Substitutions in an antibody Fv against a DUF503 protein

The target is a DUF503 domain-containing protein from a Syntrophomonadaceae bacterium.

Target sequence: MLILYGTIEIFMPYSNSLKAKRKIVNSLVDRLRKRVNLSISEVDYHDLWQRSLIGFAIVNSNQKELEKYVTYINDTLFNYFSDIEITAFDYDIISIENN

Starting Fv, numbered sequentially along each chain: VH: QVQLQESGPGLVKPSETLSLTCAVSGYSIEGYDELGWIRQPPGKGLEWIGSIYGNGTTNYNPSLKSRVTISVDTSKNQFSLKLSSVTAADTAVYYCAGEGDTGSGFGNWGQGTLVTVSS VL: QSVLTQPPSVSAAPGQKVTISCSGSSSNIGLAKVSWYQQLPGTAPKLLIYDNNKRPSGIPDRFSGSKSGTSATLGITGLQTGDEADYYCGTYDYKDRAVFGGGTKLEIK

Predicted starting complex, target first:
């Protein structure tokens, strides 16, 4: 069993309230969750108006499939959320024996 | 009751622009995550034309994308399709459809409208 | 040619079961959730299955969906004459473009 997990740090230069930030973050999280079977949520910077750290995880049996999810997540952020900046995108794939 | 209803000319001349409007009733258009246009040539399968998403961005079928414009008018609870430079190959039943918060897939469809491209 | 491949037709007797296959690629079914649509003769498509295997309200449990790798399957048990329709699979590709199968005509004999 393989697990892809990681974090995405974003900067939202035009967010001027916590409500505005949460609307952007919720839209992003909901978009990815709608298309892909993944666990995803904001995991830090909850009180910051212009920053968010988003954590995600995906389980699969094939490493090449998991690497395609990384590309998909990155492309979705660039194509649909042009008023955000990705400041970090960190991930790893781990193997867990489960029988 | 949620209803989607296509409207527009049923006959369009070659080289002109096909223009359709989808009126939504019983549900706010802003509640959809994706608003799409799908067509079906007579006796054939479904072809996605394009969509406009809840954040206002658009995405189009690459075989059509230079000819397609999709826009939304939230004040009228409507969205529209323009397909320029039509040929006989664009003759089809045109559907509007919405993807709500249920999950991934178009949950609401209009009844469809036949558009014939003919001289 | 449709992006997703389905058999052109399937047939079975009333009360029997069928499966309808949908074959895609690592850039669509391999990434994104699959939906299925029923199109009764002369009508608009209707969402039958979403999120690979979930049914909208009002769809009976004799309709089922599954996904494995780059393929998806619609299962229909207890076939009724009213099930005679065209069935389409749908999903999203890596650019979030909606893609459909070519459709499968189900005949009840």
């Amino acid at each position: 069993m393989l697990i892809l997990y990681g974090t995405i740090e974003i900067f939202m230069p035009y967010s001027n309230s916590l409500k505005a930030k949460r609307k952007i973050v919720n839209s992003l999280v909901d978009r990815l969750r709608k298309r892909v079977n993944l666990s995803i949520s904001e995991v830090d910077y909850h009180d910051l108006w212009q920053r968010s750290l988003i954590g995600f995880a995906i389980v699969n049996s094939n490493q090449k499939e998991l690497e395609k999810y990384v590309t998909y997540i990155n492309d979705t952020l660039f194509n649909y959320f042009s008023d955000i900046e990705i400041t970090a995108f960190d991930y790893d794939i781990i193997s867990i024996e489960n029988n | 009751q949620v209803q989607l209803q296509e409207s527009g000319p049923g006959l369009v001349k070659p080289s002109e622009t096909l223009s359709l409007t989808c009126a939504v009733s019983g549900y706010s258009i802003e509640g959809y995550d994706e608003l799409g246009w799908i067509r079906q040539p007579p006796g054939k399968g479904l072809e996605w034309i394009g969509s406009i998403y809840g954040n206002g961005t658009t995405n189009y079928n690459p075989s059509l994308k230079s000819r397609v414009t999709i826009s939304v008018d939230t004040s009228k609870n409507q969205f529209s399709l323009k397909l320029s430079s039509v040929t006989a190959a664009d003759t089809a039943v045109y559907y509007c459809a919405g993807e709500g918060d249920t999950g991934s897939g178009f949950g609401n469809w209009g009844q469809g409208t036949l558009v014939t491209v003919s001289s | 040619q449709s992006v997703l491949t389905q058999p052109p037709s399937v047939s079975a007797a009333p009360g029997q079961k069928v499966t309808i296959s949908c074959s895609g690629s690592s850039s669509n079914i391999g990434l994104a959730k699959v939906s299925w649509y029923q199109q009764l003769p002369g009508t608009a498509p209707k969402l039958l299955i979403y999120d690979n295997n979930k049914r909208p309200s009002g769809i009976p449990d004799r309709f089922s969906g599954s996904k494995s790798g780059t393929s998806a399957t619609l299962g229909i048990t207890g076939l009724q004459t009213g099930d005679e329709a065209d069935y389409y699979c749908g999903t999203y590709d890596y650019k979030d473009r909606a893609v459909f199968g070519g459709g499968t005509k189900l005949e009840i004999k």

All structures here are computed, and each binding outcome is judged from a predicted interface rather than measured.

1. Q: Heavy Gly103, in CDR-H3, hydrogen-bonds through its backbone to target Lys34. What does proline in its place do? A: The modelled interaction gets weaker than in the starting Fv, which remains the working design. Proline rests against Lys34 without the hydrogen bond, and the bonds from heavy Ser104 to target Arg35 and from light Lys33 to the Lys34 backbone also go. Its rigid ring probably disturbs a loop shape that glycine allows.

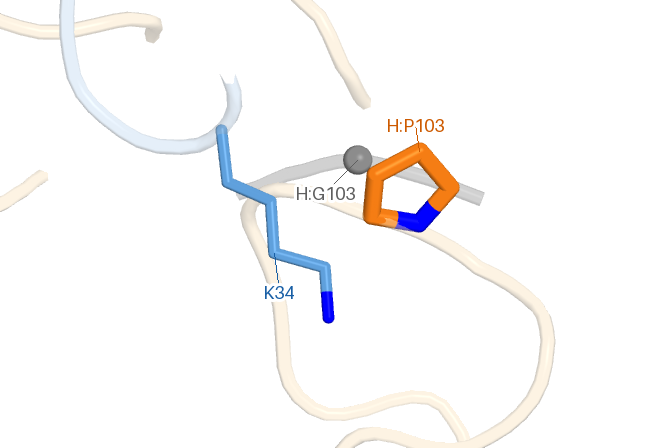
Proline in place of heavy Gly103 beside target Lys34, with the old residue gray, the new one orange and the target blue. The close-ups each come from a single predicted structure, whose polar contacts are dashed; the discussion ignores those that don't recur across predictions.

2. Q: Light Tyr92, in CDR-L3, packs against target Arg35. How does serine fare there? A: It is predicted to weaken binding greatly and is dropped. The mutant has no reliable modelled pose, so its contacts cannot be read. Arginine's flat, charged end likely needs the aromatic face.

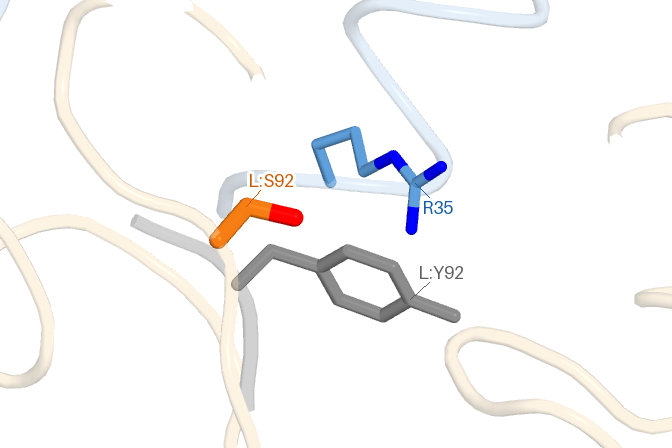
Serine in place of light Tyr92, with target Arg35.

3. Q: Light Ala32, in CDR-L1, only grazes target Arg35. What happens with leucine? A: The modelled interaction gets stronger, and this mutant becomes the working design. Leu32 packs against target Arg35 and Tyr72, and light Leu31 now reaches Tyr72 too, although light Gly30 loses its backbone hydrogen bond to target Tyr69. The larger nonpolar side chain seems to fill space that alanine leaves empty.

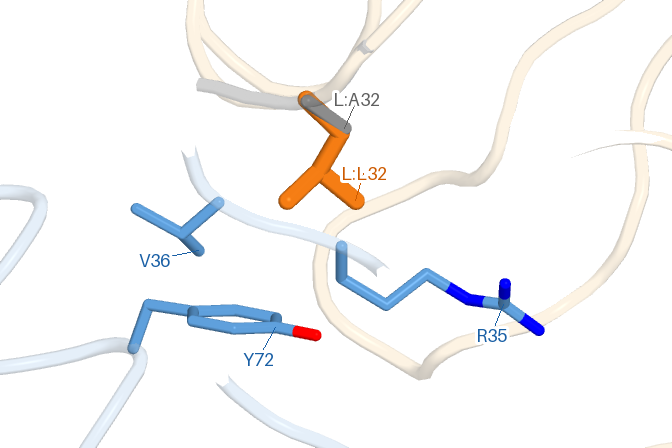
Leucine in place of light Ala32, with target Arg35, Val36 and Tyr72.

4. Q: Light Leu31 lies against target Lys68, Tyr69 and Tyr72, and its backbone hydrogen-bonds to Tyr69. What follows from asparagine in its place? A: Predicted binding weakens sharply, so leucine stays. Asn31 keeps its Tyr69 contacts but trades Lys68 and Tyr72 for target Glu65. Light Lys95 gains a salt bridge to target Asp75, while light Lys33 loses hold of target Lys34. A polar amide probably covers this largely nonpolar patch poorly.

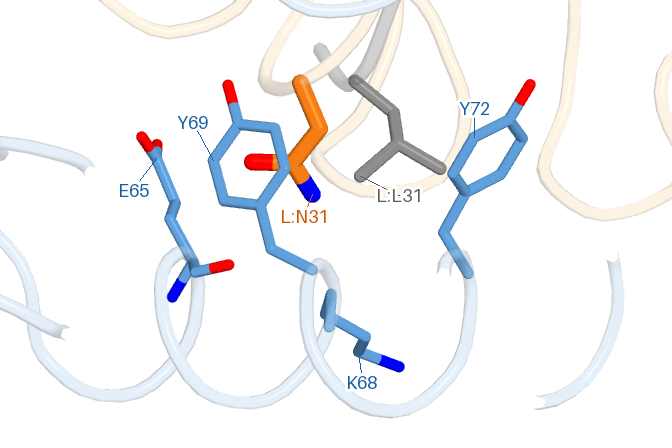
Asparagine in place of light Leu31, with target Glu65, Lys68, Tyr69 and Tyr72.

5. Q: Light Asp93, in CDR-L3, has only marginal contact with target Tyr72. What does tyrosine do here? A: The substitution is predicted to weaken binding and is not kept. Tyr93 is just as marginal, so the contacts do not explain the loss.

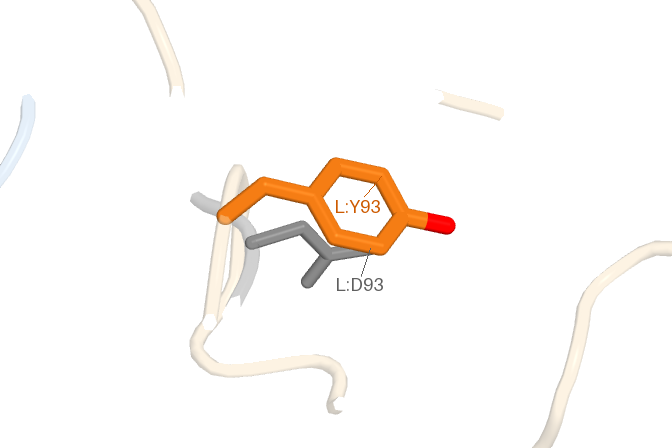
Tyrosine in place of light Asp93, with no target residue near enough to draw.

6. Q: How does phenylalanine compare with light Leu31, which touches target Lys68, Tyr69 and Tyr72? A: The modelled interaction gets weaker, and the working design stands. Phe31 packs on Lys68 and Tyr69 but loses Tyr72 and the backbone hydrogen bond. Shape apparently matters here as well as nonpolar character.

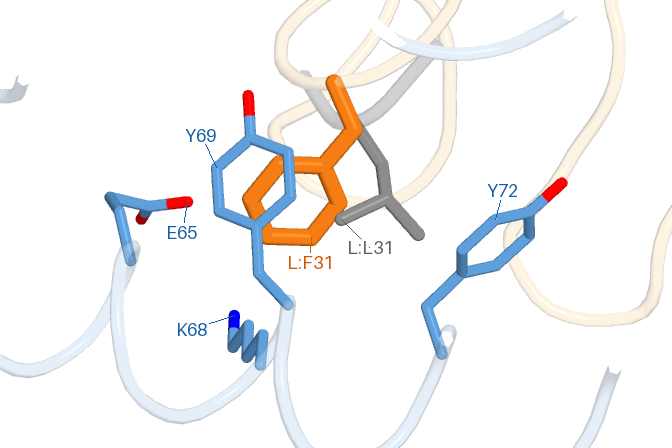
Phenylalanine in place of light Leu31, with target Glu65, Lys68, Tyr69 and Tyr72.

7. Q: Light Lys33, in CDR-L1, lies along target Lys34 through Asn37 and hydrogen-bonds to the backbone of target Arg33, Lys34 and Arg35. What if it becomes glutamate? A: A large weakening is predicted, and lysine is retained. No dependable pose emerges. Although this stretch of target is basic, lysine probably serves by donating hydrogen bonds to backbone carbonyls, which a carboxylate cannot do.

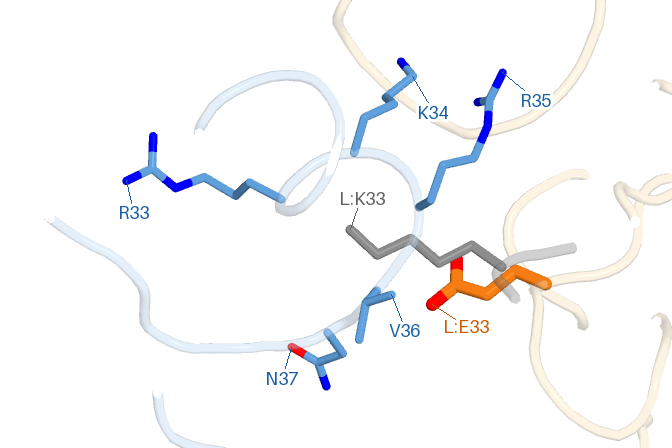
Glutamate in place of light Lys33, with target Arg33 through Asn37.

8. Q: Light Gly30, in CDR-L1, now just brushes target Tyr69. What comes of arginine there? A: The mutant is predicted to bind more weakly and is set aside. Arg30 forms a salt bridge with target Glu65 and a backbone hydrogen bond to Tyr69, but light Leu31 comes off target Tyr72. That packing may be worth more than the new polar contacts.

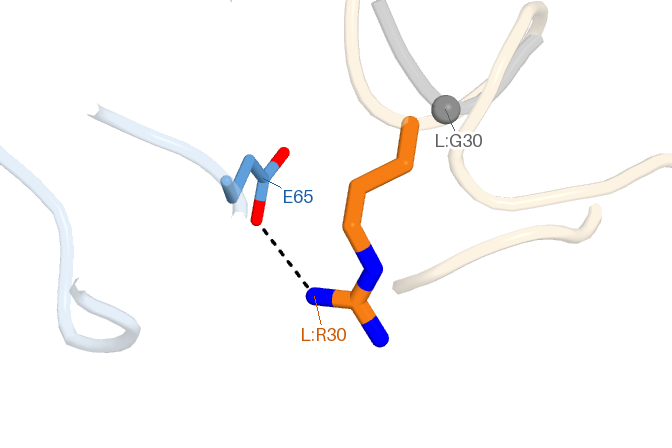
Arginine in place of light Gly30, with target Glu65.

9. Q: What is the effect of glutamate in place of light Leu31, against target Lys68, Tyr69 and Tyr72? A: The modelled interaction gets much weaker, so Leu31 remains. Glu31 touches Lys68 and Tyr69 but forms no salt bridge, and it loses Tyr72 and the backbone hydrogen bond. Light Tyr94 now packs on Tyr72, without making up the loss. Holding a charge against this patch is probably costly.

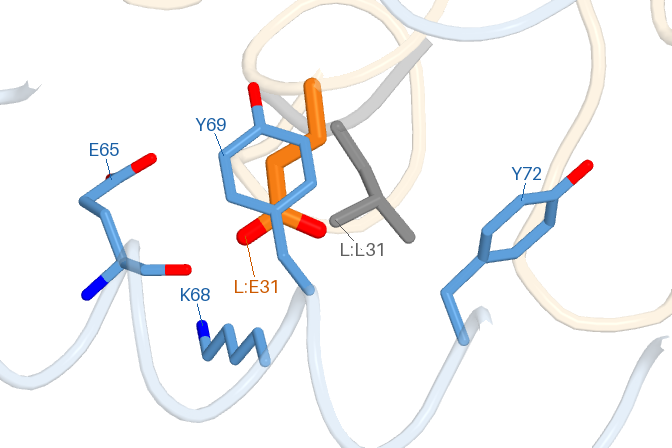
Glutamate in place of light Leu31, with target Glu65, Lys68, Tyr69 and Tyr72.

10. Q: Light Ser26, in CDR-L1, touches and hydrogen-bonds to target Lys68. How does leucine do instead? A: It is predicted to weaken binding and is discarded. Leu26 packs against target Glu65 and Lys68 without the hydrogen bond, and light Leu31 loses target Tyr72. A nonpolar group between charged residues may fit poorly and shift the loop.

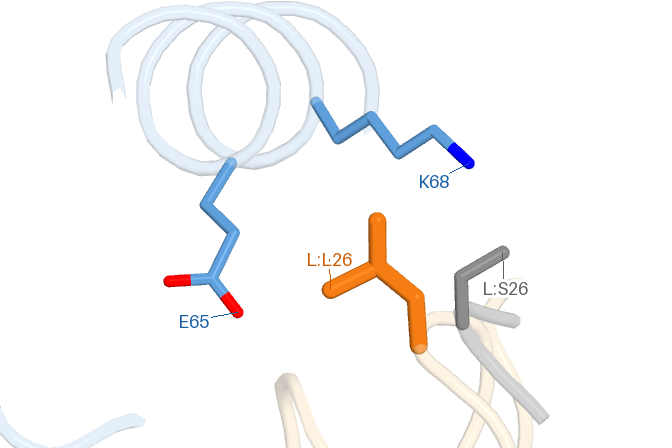
Leucine in place of light Ser26, with target Glu65 and Lys68.

11. Q: Heavy Asn59, in CDR-H2, hydrogen-bonds to target Tyr80. What does arginine change? A: Modelled binding weakens, leaving the working design as it is. Arg59 gives up that bond and rests on target Asn79, while light Tyr92 gains a hydrogen bond to target Arg35. Arginine is probably too long to meet Tyr80 as asparagine does.

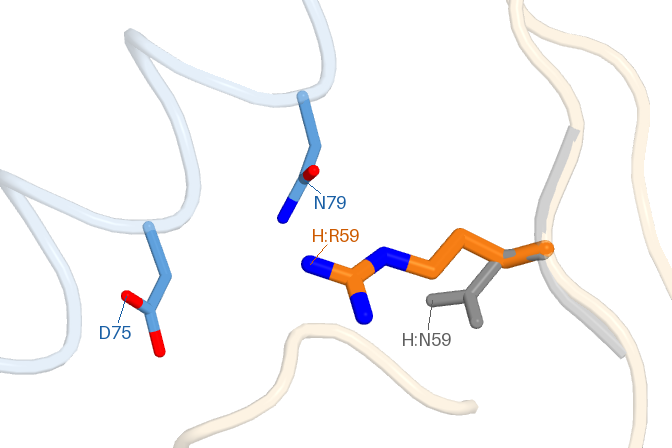
Arginine in place of heavy Asn59, with target Asp75 and Asn79 and the old binder laid onto the new pose.

12. Q: What happens with threonine in place of light Tyr92, against target Arg35? A: The modelled interaction gets far weaker, and tyrosine stays. Thr92 still touches Arg35, but heavy Ser104 loses its hydrogen bond to that residue, light Lys33 loses its bond to the target Lys34 backbone, and light Ser26 no longer packs on target Lys68. As with serine, a small hydroxyl side chain seems unable to replace the ring.

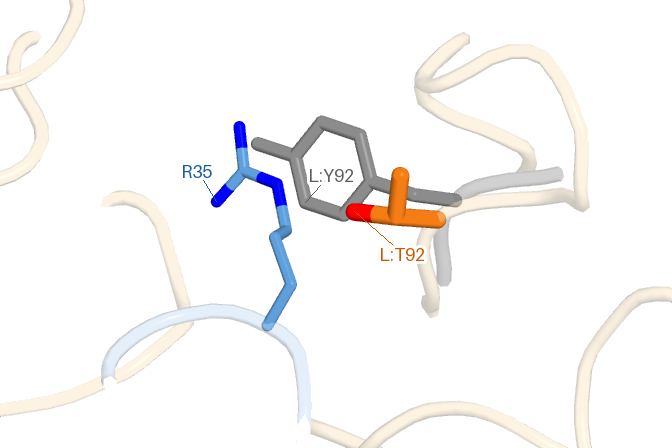
Threonine in place of light Tyr92, with target Arg35.

13. Q: Light Tyr94, in CDR-L3, scarcely meets target Tyr72. What does aspartate in its place do? A: This substitution is predicted to strengthen binding and joins Leu32 in the working design. Asp94 scarcely meets Tyr72 either, so direct contacts do not account for the gain. Added negative charge near a basic target surface is one possible cause.

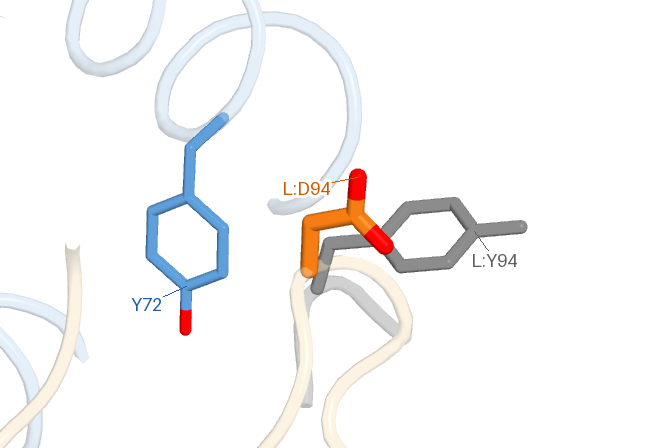
Aspartate in place of light Tyr94, with target Tyr72.

14. Q: Light Leu31 still contacts target Lys68, Tyr69 and Tyr72. How does tyrosine fare there? A: Predicted binding becomes much weaker, and the mutant is dropped. Tyr31 packs on target Val36, Tyr69 and Tyr72 but loses Lys68 and the backbone hydrogen bond. Light Tyr92 gains a hydrogen bond to target Arg35, while light Lys33 loses one to the target Lys34 backbone. Like phenylalanine, tyrosine appears to be the wrong shape for leucine's space.

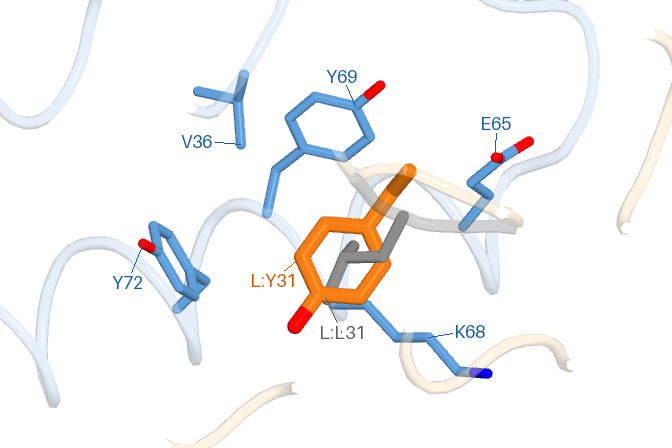
Tyrosine in place of light Leu31, with target Val36, Glu65, Lys68, Tyr69 and Tyr72.

15. Q: Heavy Ser104, in CDR-H3, hydrogen-bonds to target Arg35. What results from glutamate? A: The modelled interaction gets weaker, so serine is kept. Glu104 only skims target Lys34 and Arg35, losing the hydrogen bond and gaining no salt bridge. The longer side chain probably cannot turn toward either partner.

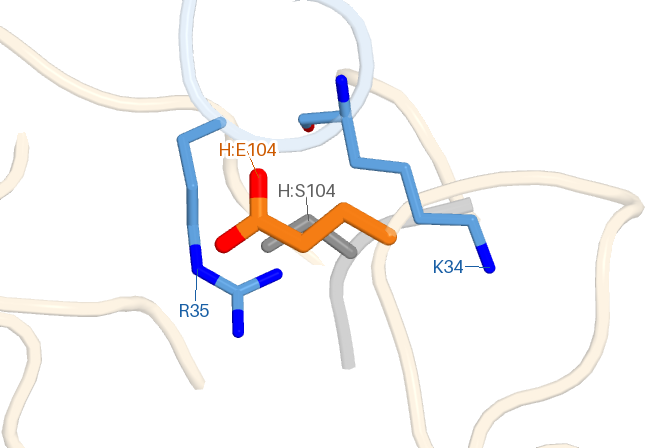
Glutamate in place of heavy Ser104, with target Lys34 and Arg35.

16. Q: What does glutamine do in place of light Ser26, the hydrogen-bond partner of target Lys68? A: Predicted binding is essentially unchanged, and the working design keeps serine. Gln26 makes only glancing contact with target Glu65 and Lys68. The serine's bond therefore seems dispensable, and leucine's cost more likely comes from its nonpolar bulk.

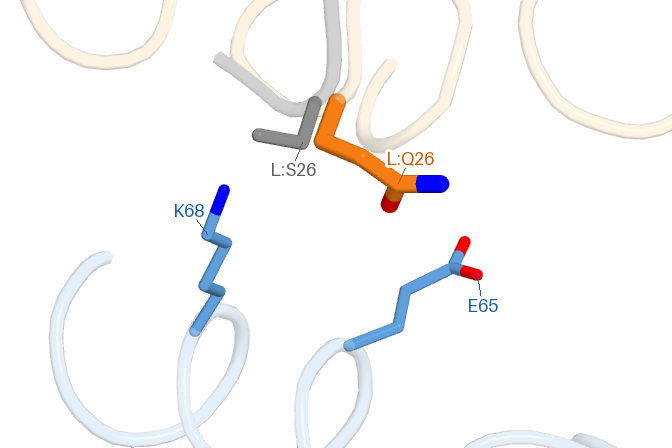
Glutamine in place of light Ser26, with target Glu65 and Lys68.

17. Q: With light Asp94 present, what does glutamate do in place of light Leu31, against target Lys68, Tyr69 and Tyr72? A: Again it is predicted to weaken binding greatly and is not adopted. Glu31 keeps Lys68, Tyr69 and, this time, the backbone hydrogen bond, but misses Tyr72. Heavy Tyr53 also leaves target Tyr80, and light Asp96 loses a hydrogen bond to Tyr72. Glutamate fares badly with or without the backbone bond, which points to the side chain itself.

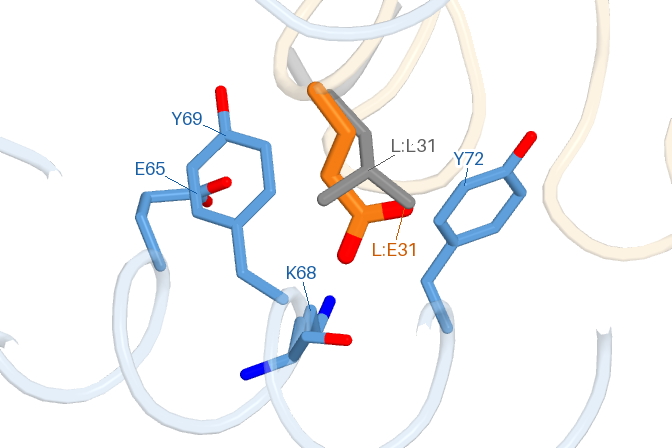
Glutamate in place of light Leu31 in the Asp94 design, with target Glu65, Lys68, Tyr69 and Tyr72.

The best design overall is mutant 13, with leucine in place of light Ala32 and aspartate in place of light Tyr94. It is predicted to bind far more strongly than the start, and its modelled interface is moderately confident.

Final Fv: VH: QVQLQESGPGLVKPSETLSLTCAVSGYSIEGYDELGWIRQPPGKGLEWIGSIYGNGTTNYNPSLKSRVTISVDTSKNQFSLKLSSVTAADTAVYYCAGEGDTGSGFGNWGQGTLVTVSS VL: QSVLTQPPSVSAAPGQKVTISCSGSSSNIGLLKVSWYQQLPGTAPKLLIYDNNKRPSGIPDRFSGSKSGTSATLGITGLQTGDEADYYCGTYDDKDRAVFGGGTKLEIK

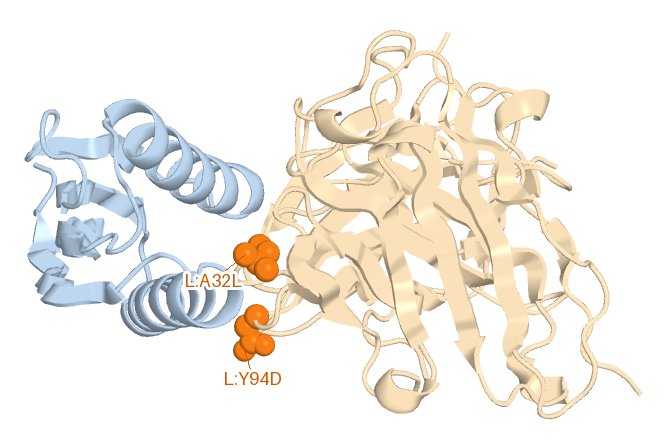
The final complex, with the target pale blue, the binder pale orange and the substituted side chains as orange spheres.

The predictions favor a binder that surrounds target Lys34 and Arg35 with an aromatic ring at light 92, a lysine at light 33 to bond to the target backbone, and small residues at heavy 103 and 104. Heavy Asp33, Glu34 and Glu99 and light Asp96 add salt bridges to this basic region, though they are untested by substitution.

On the helix bearing target Lys68, Tyr69 and Tyr72, the models favor leucine at light 31 and 32, the latter also reaching Arg35. They prefer asparagine to arginine at heavy 59, facing target Tyr80, and aspartate to tyrosine at light 93 and 94. Light 26 accepts polar serine or glutamine.

The predictions argue against polar or aromatic replacements at light 31, small side chains at light 92, charge reversal at light 33, proline at heavy 103 and leucine at light 26. They also discourage adding a charge merely because an opposite one is nearby, as with arginine at light 30 or glutamate at heavy 104.